Student: How does a nanobody grip a site where greasy side chains lie among charged and polar ones, mostly on beta strands? The target is elongation factor 1-beta from a Thermoproteota archaeon.

Target sequence: MGSVLMEIRVLLEVETDHEKVLESIRDSLSVSNAELLDFNKVPIAFGIEALNLLIRAPEEEEITTKVLDGIKNVEGVSSVEIGRTSRM

Starting nanobody: QVQLVESGGGSVQAGGSLRLSCAASGNIADTYTVGWFRQAPGKEREGVAALIPKYDATYYADSVKGRFTVSLDNAKNTVYLQMNSLKPEDTALYYCAAVRLGGGIPLLEPENYAYWGQGTQVTVSA

A model of the two together, with the target as the first chain:
Amino acid sequence: MGSVLMEIRVLLEVETDHEKVLESIRDSLSVSNAELLDFNKVPIAFGIEALNLLIRAPEEEEITTKVLDGIKNVEGVSSVEIGRTSRM
Amino acid sequence: QVQLVESGGGSVQAGGSLRLSCAASGNIADTYTVGWFRQAPGKEREGVAALIPKYDATYYADSVKGRFTVSLDNAKNTVYLQMNSLKPEDTALYYCAAVRLGGGIPLLEPENYAYWGQGTQVTVSA
């Protein structure tokens, strides 16, 4: 069974505690048997930050949609954008 | 601080293979992401492949997927780029680069990398 590597960009709501968001993202990912490998945080505008995520997930039908939907539902997330993906 | 030295470049006909080496002066296996980049004349430097040894994770640009393989020999502290089925459009100056974990996301963006080698030329003739 193969894996897929996903780069995902998450915009945070104003004045959001990114550590709490990351904890919730990890919980959401575990439901899909996915794993947050690494991340960084970047400023976008006054009071608005983004998280760049590197996620490893099983190569399964609709895995990208499941991962994105899970992250979109996390409190403090204003938007989610998928970047590059690559099979491992 | 890490120093990187590439080697293994050369000239080859289309369809051929080359293996590039990136020797590192320090231990890269546990705390670094390593990327391979290339720059053809008149073009911007572009990401080719990345390796995150800590997670045994590899990542490839679509243009090279299936043809190129990145790997680490931890004993020699050397990263390799195996390039198979080479095409003329692969002609470029190839660089290895490294950055501490967290810093290299997105993985194929040159501006995210802190340490760079001098580059090794790969020329693929039709």

Tutor: It has to cover nonpolar surface while leaving polar groups a partner or access to water. At the start, binder CDR2 lies against target L5, E7, L37 and R84 to S86, while CDR3 reaches E7, D38 to N40, N52 and L54. Numbering is sequential along each chain. Every structure and binding effect here is a model's prediction, and none is a measurement.

Student: Take Y55H in CDR2. Does predicted binding drop?

Tutor: No, it climbs, and this variant becomes the incumbent. Like tyrosine, histidine rests on target L37 and hydrogen-bonds to its backbone, while its own backbone bonds to target R56. The unchanged contacts don't explain the gain.

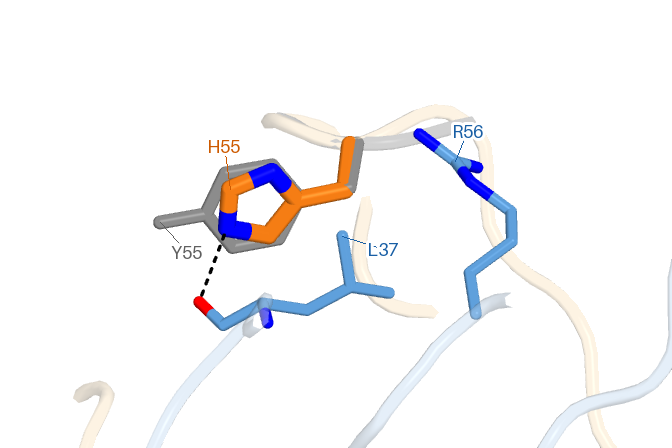
Y55H beside target L37 and R56, with the old side chain gray, the new one orange and target residues blue. Here and below, any dashes link polar atoms that lie close in one sampled model; the text counts only contacts that most of the models share.

Student: Suppose Y59L is added, also in CDR2. Is binding expected to fall?

Tutor: No, it is expected to rise, so the mutation stays. Leucine covers the same target residues, L5, E7, R84 and S86, and binder A57 now meets target L5. A smaller side chain may let the loop settle more comfortably.

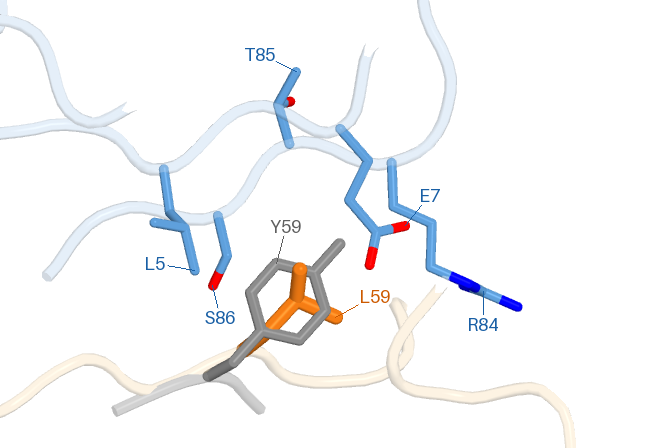
Y59L with target L5, E7, R84, T85 and S86.

Student: Is I105L in CDR3 predicted to be better, worse or a tie?

Tutor: A tie, so isoleucine remains. Both isomers lie against target D38, F39 and N52 and make a backbone hydrogen bond to N40. Leucine also reaches target L54, without evident benefit.

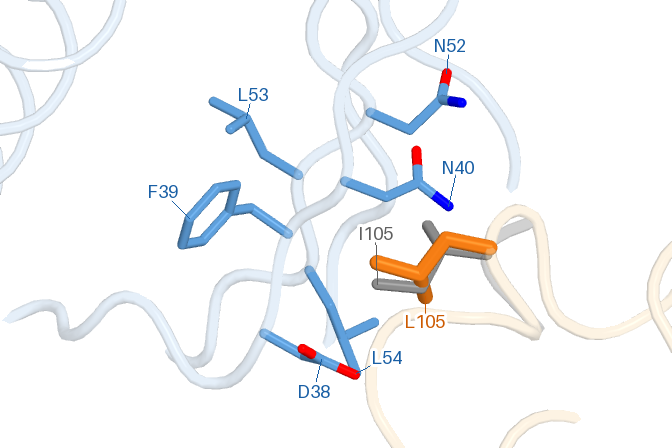
I105L among target D38, F39, N40, N52, L53 and L54.

Student: Is the L108D variant, also in CDR3, a stronger binder in the model?

Tutor: No, a weaker one. Leucine leans on target R84. Aspartate forms a salt bridge with it, but also sits near the like charge of target E7. The pose shifts: binder G103 and G104 gain backbone bonds, while A57 and L59 lose packing. Repulsion and the lost nonpolar contact plausibly outweigh the salt bridge.

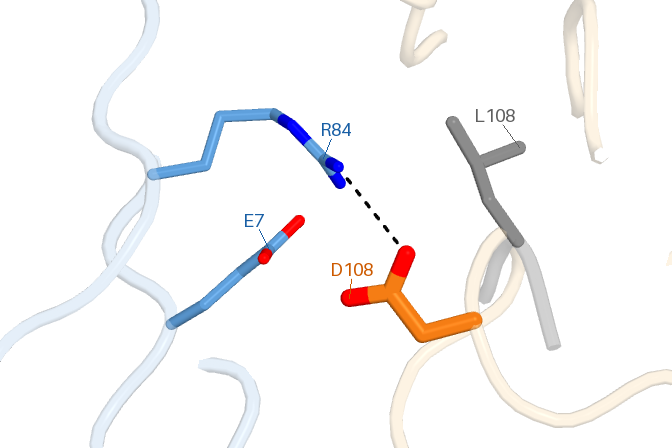
L108D near target E7 and R84, with the old binder laid onto the new pose.

Student: Consider L59F/G103S/L107F/L108Y. Does computed binding drop?

Tutor: Yes, steeply, and the model cannot place the binder reliably. In the incumbent, binder L59, L107 and L108 cover the patch around target L5, L54 and R84, while G103 only grazes N40. Swapping those leucines for aromatic rings may overcrowd it, but no mutation is tested alone.

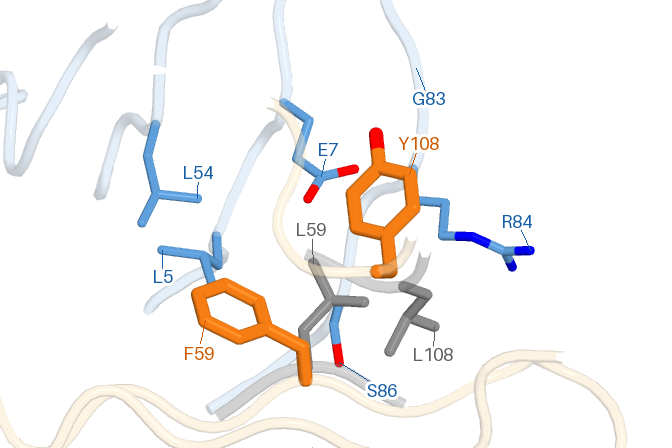
L59F and L108Y, laid onto the earlier pose, near target L5, E7, L54, R84 and S86.

Student: If L101G/G102L/G103K/L107E is introduced, is binding predicted to fall?

Tutor: Yes, a long way, with no dependable pose. Before, binder G102 makes backbone bonds to target D38 and N40, and L107 bonds through its backbone to E7 while touching L54. Losing glycine could distort the loop, and glutamate could repel target E7, though these remain guesses.

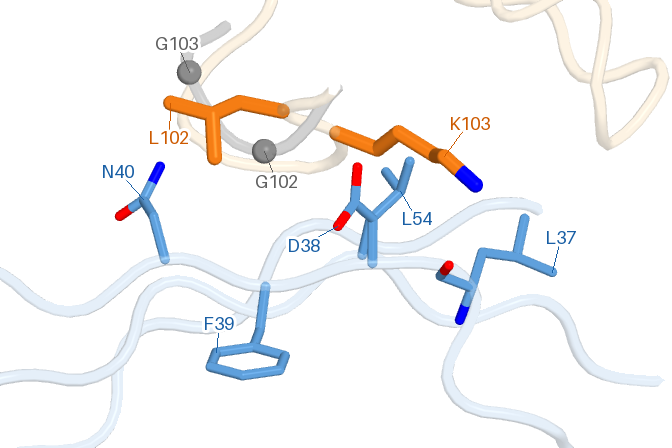
G102L and G103K, laid onto the earlier pose, near target L37 to N40 and L54.

Student: How would the model rate T58I/G102D/P106T/L107S: better, worse or level?

Tutor: Far worse, and the binder's placement is uncertain. Binder T58 and P106 only brush the target in the incumbent, but G102 and L107 again hold real contacts. Aspartate might be repelled by target D38, and serine offers L54 little nonpolar surface. The blame cannot be divided.

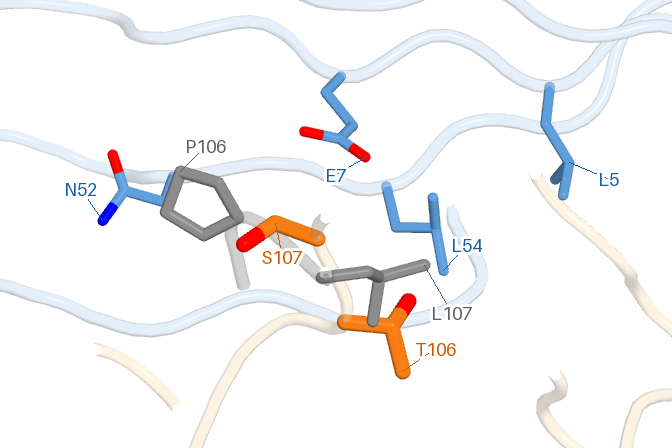
L107S and P106T with target L5, E7, N52 and L54.

Student: Is T58A/L59V/G103R/N112S predicted to bind more strongly?

Tutor: Yes, and the whole set enters the incumbent. Binder V59 keeps only target S86 from leucine's patch. A58 and R103 make glancing contacts, and position 112 still has no steady partner. Binder L101 now rests on target D38, and I105 gains contact with E7 and a backbone bond to N52. Binder K65 and G102 lose bonds to target T85 and N40, respectively. CDR3 may be seated better, but no single mutation earns the credit.

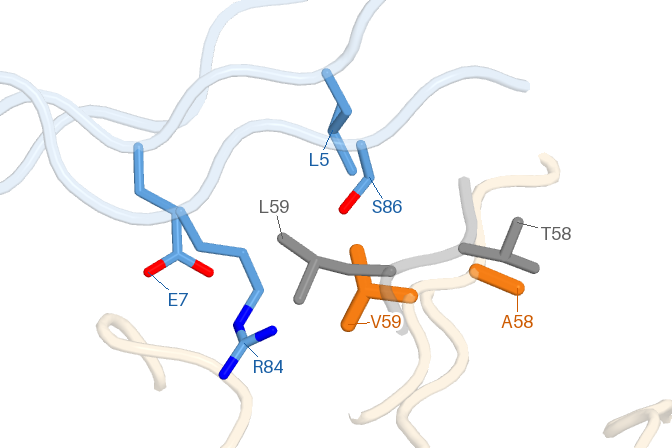
L59V and T58A with target L5, E7, R84 and S86.

Student: Now H55K/G102H/R103Q/L108W. Does modelled binding decline?

Tutor: Yes, sharply. Binder K55 still touches target L37 but loses histidine's hydrogen bonds. H102 meets target F39 instead of bonding to D38, Q103 skims N40, and I105 loses its contact with E7 and bond to N52. W108 keeps target R84 and adds a bond to S86, apparently too little compensation for the combined losses.

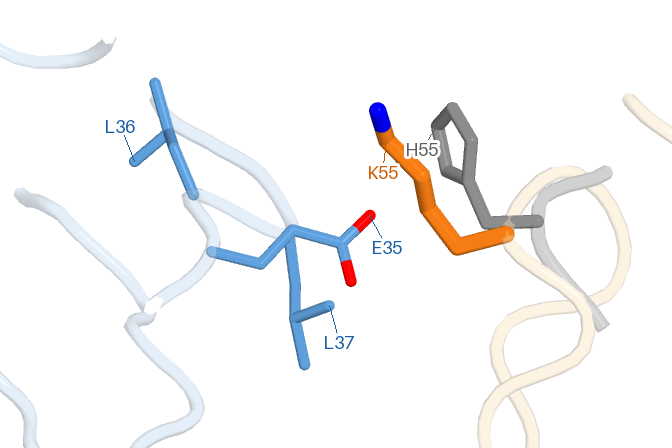
H55K near target E35, L36 and L37, with the old binder laid onto the new pose.

Student: Assume V59Y restores the original tyrosine. Is binding expected to drop?

Tutor: Yes, it is expected to drop. Beyond valine's contact with target S86, tyrosine reaches L5, E7 and R84 and bonds to the R84 backbone. Binder Y60 also gains a bond to target S86. These added contacts don't explain the loss, but tyrosine also trails leucine here, suggesting that the ring has a cost, perhaps crowding.

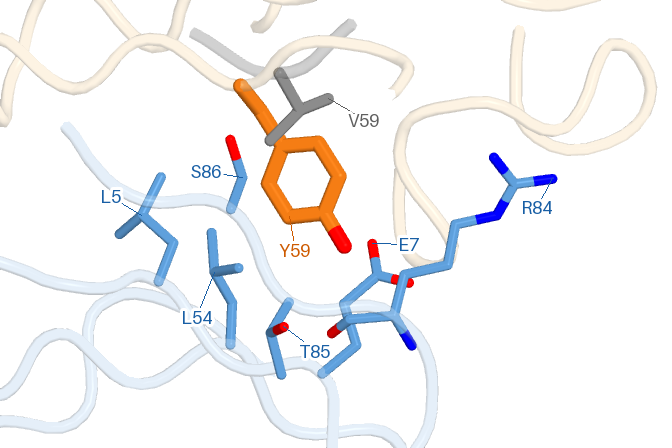
V59Y with target L5, E7, L54, R84, T85 and S86.

Student: Which prediction fits I105S: gain, loss or tie?

Tutor: A large loss. Isoleucine nestles among target E7, D38, F39, N52, L53 and L54, with backbone bonds to N40 and N52. Serine retains only faint contact and neither bond. Since leucine is tolerated, nonpolar bulk probably fills this spot and holds the backbone where it can bond.

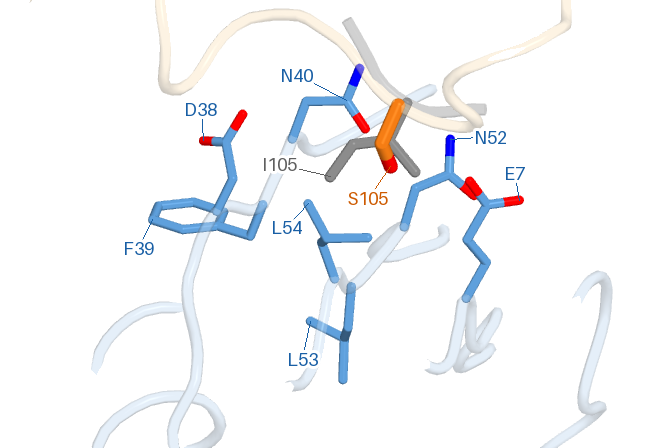
I105S among target E7, D38 to N40 and N52 to L54.

Student: Does A57I/L101R/G102W/G104Y make a stronger binder, by prediction?

Tutor: No, a much weaker one, without a trustworthy pose. In the incumbent, binder A57 fits against target L5 and M88, L101 and G102 engage D38, and G104 brushes N40. Every replacement is larger, so crowding is plausible, though its source is unresolved.

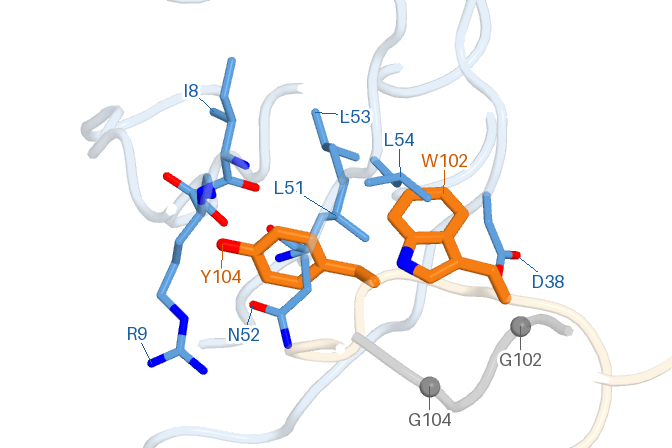
G102W and G104Y, laid onto the earlier pose, near target I8 to V10, D38 and L51 to L54.

Student: Judge D56Y/V59I/I105L/L107A. Does predicted binding drop?

Tutor: Yes, it drops. Binder position 56 stays peripheral, and I59 trades its hold on target S86 for light touches nearby. L105 keeps the backbone bonds but loses target E7. A107 still bonds to E7 but no longer reaches target L54. Since I105L ties in an earlier background, the other mutations are likelier suspects.

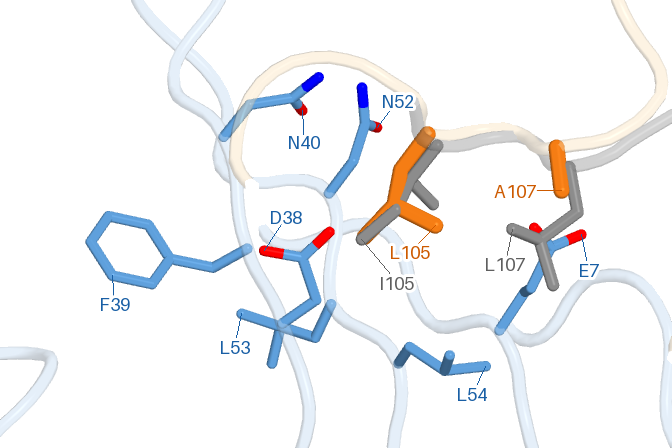
I105L and L107A with target E7, D38 to N40 and N52 to L54.

Student: With R103K alone, is binding predicted to fall?

Tutor: No, it is predicted to stay level, and arginine is kept. Arginine lightly touches target D38, F39 and N40, whereas lysine makes a backbone bond to N40. Both are long and positive, and neither forms a salt bridge, which may make them interchangeable.

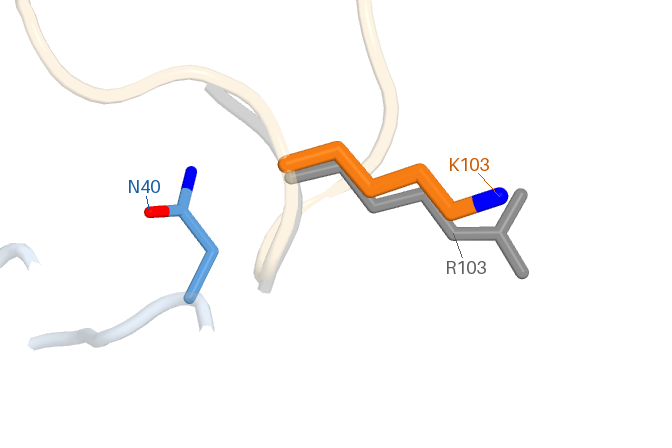
R103K beside target N40.

Student: Is H55D computed to be better, worse or equal?

Tutor: Much worse. Aspartate keeps the contact with target L37 and the backbone bond to R56, but loses the bond to L37's backbone. The pose moves, binder L101 loses its packing on target D38, and I105 loses its backbone bonds. Tyrosine and histidine can donate a hydrogen bond to a carbonyl and charged aspartate cannot, which may be the cause. Nearby target E35 could also repel it.

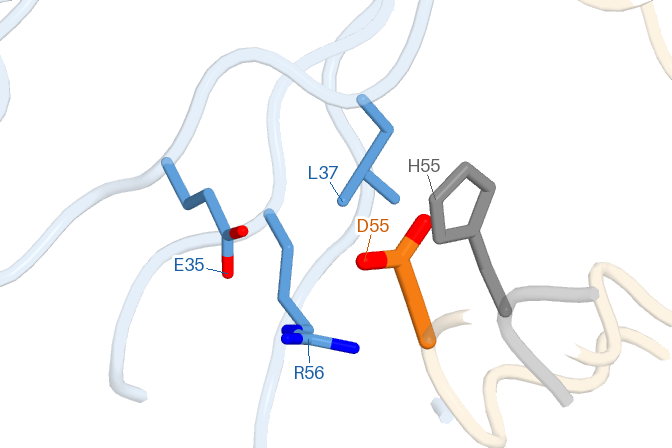
H55D near target E35, L37 and R56.

Student: Is the L101H variant expected to bind more tightly?

Tutor: No, more weakly. Leucine lies against target D38, while histidine hardly reaches it. Packing on target E7 also passes from binder I105 to L107. Leucine's nonpolar shape seems to support the loop better, even beside an acidic residue.

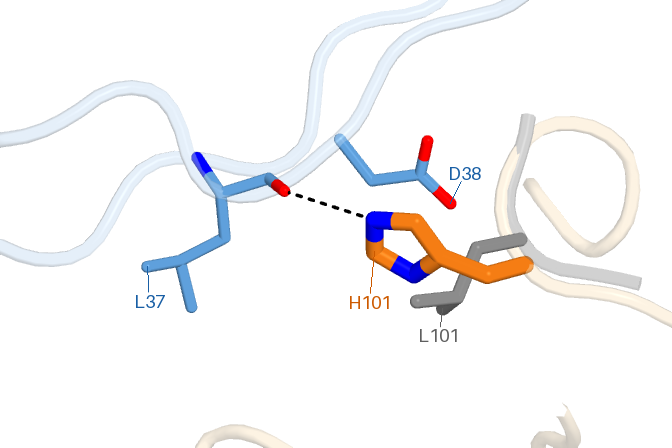
L101H with target L37 and D38.

Student: What about G102P: does binding drop in the model?

Tutor: Yes, drastically, and no convincing pose emerges. Glycine's backbone hydrogen-bonds to target D38. Proline has no amide hydrogen and restricts the backbone, so it may break that bond or the loop's shape. Every variant replacing this glycine fares far worse, though only this one isolates the position.

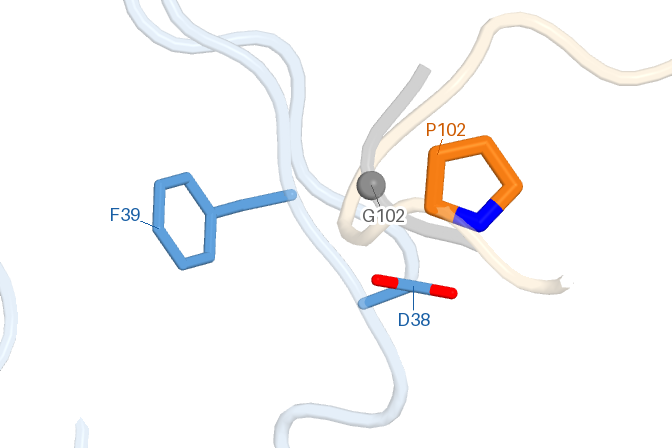
G102P beside target D38 and F39.

Student: Which design comes out best, then?

Tutor: The one carrying Y55H/T58A/Y59V/G103R/N112S relative to the start. Its predicted binding is far better, and its modelled interface is confident.

Final sequence: QVQLVESGGGSVQAGGSLRLSCAASGNIADTYTVGWFRQAPGKEREGVAALIPKHDAAVYADSVKGRFTVSLDNAKNTVYLQMNSLKPEDTALYYCAAVRLGRGIPLLEPESYAYWGQGTQVTVSA

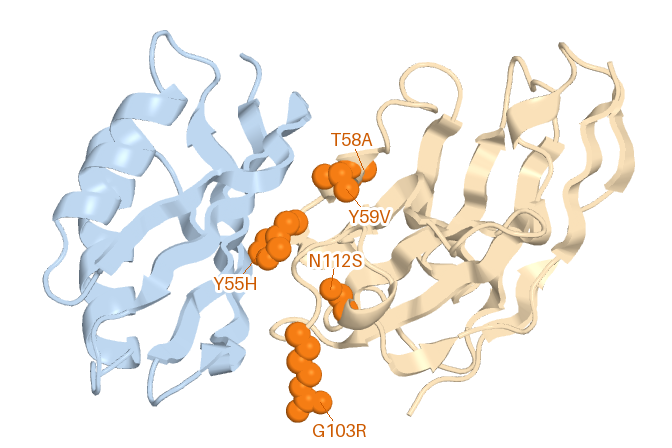
The final complex, with the target pale blue, the binder pale orange and side chains that differ from the start as orange spheres.

Student: What does this target want from a binder?

Tutor: The predictions favor a CDR3 that combines backbone hydrogen bonds with aliphatic packing. That means glycine at binder 102 bonding to target D38, and isoleucine or leucine at 105, lying against F39 and bonding to N40 and N52. Leucine is favored at 101 against target D38 and at 108 against R84. Leucine at 107, touching target L54 and bonding to E7, looks useful too, though it is only ever changed in combination. Binder 103 accepts arginine or lysine.

In CDR2, they favor histidine at binder 55 bonding to the target's L37 backbone, and valine or leucine over tyrosine at 59. Alanine at 57 fits against target L5 and M88, though it too is never changed alone. They disfavor aspartate at binder 55 or 108, serine at 105, histidine at 101, proline at 102 and several bulky additions at once. An extra salt bridge or hydrogen bond does not by itself improve predicted binding here.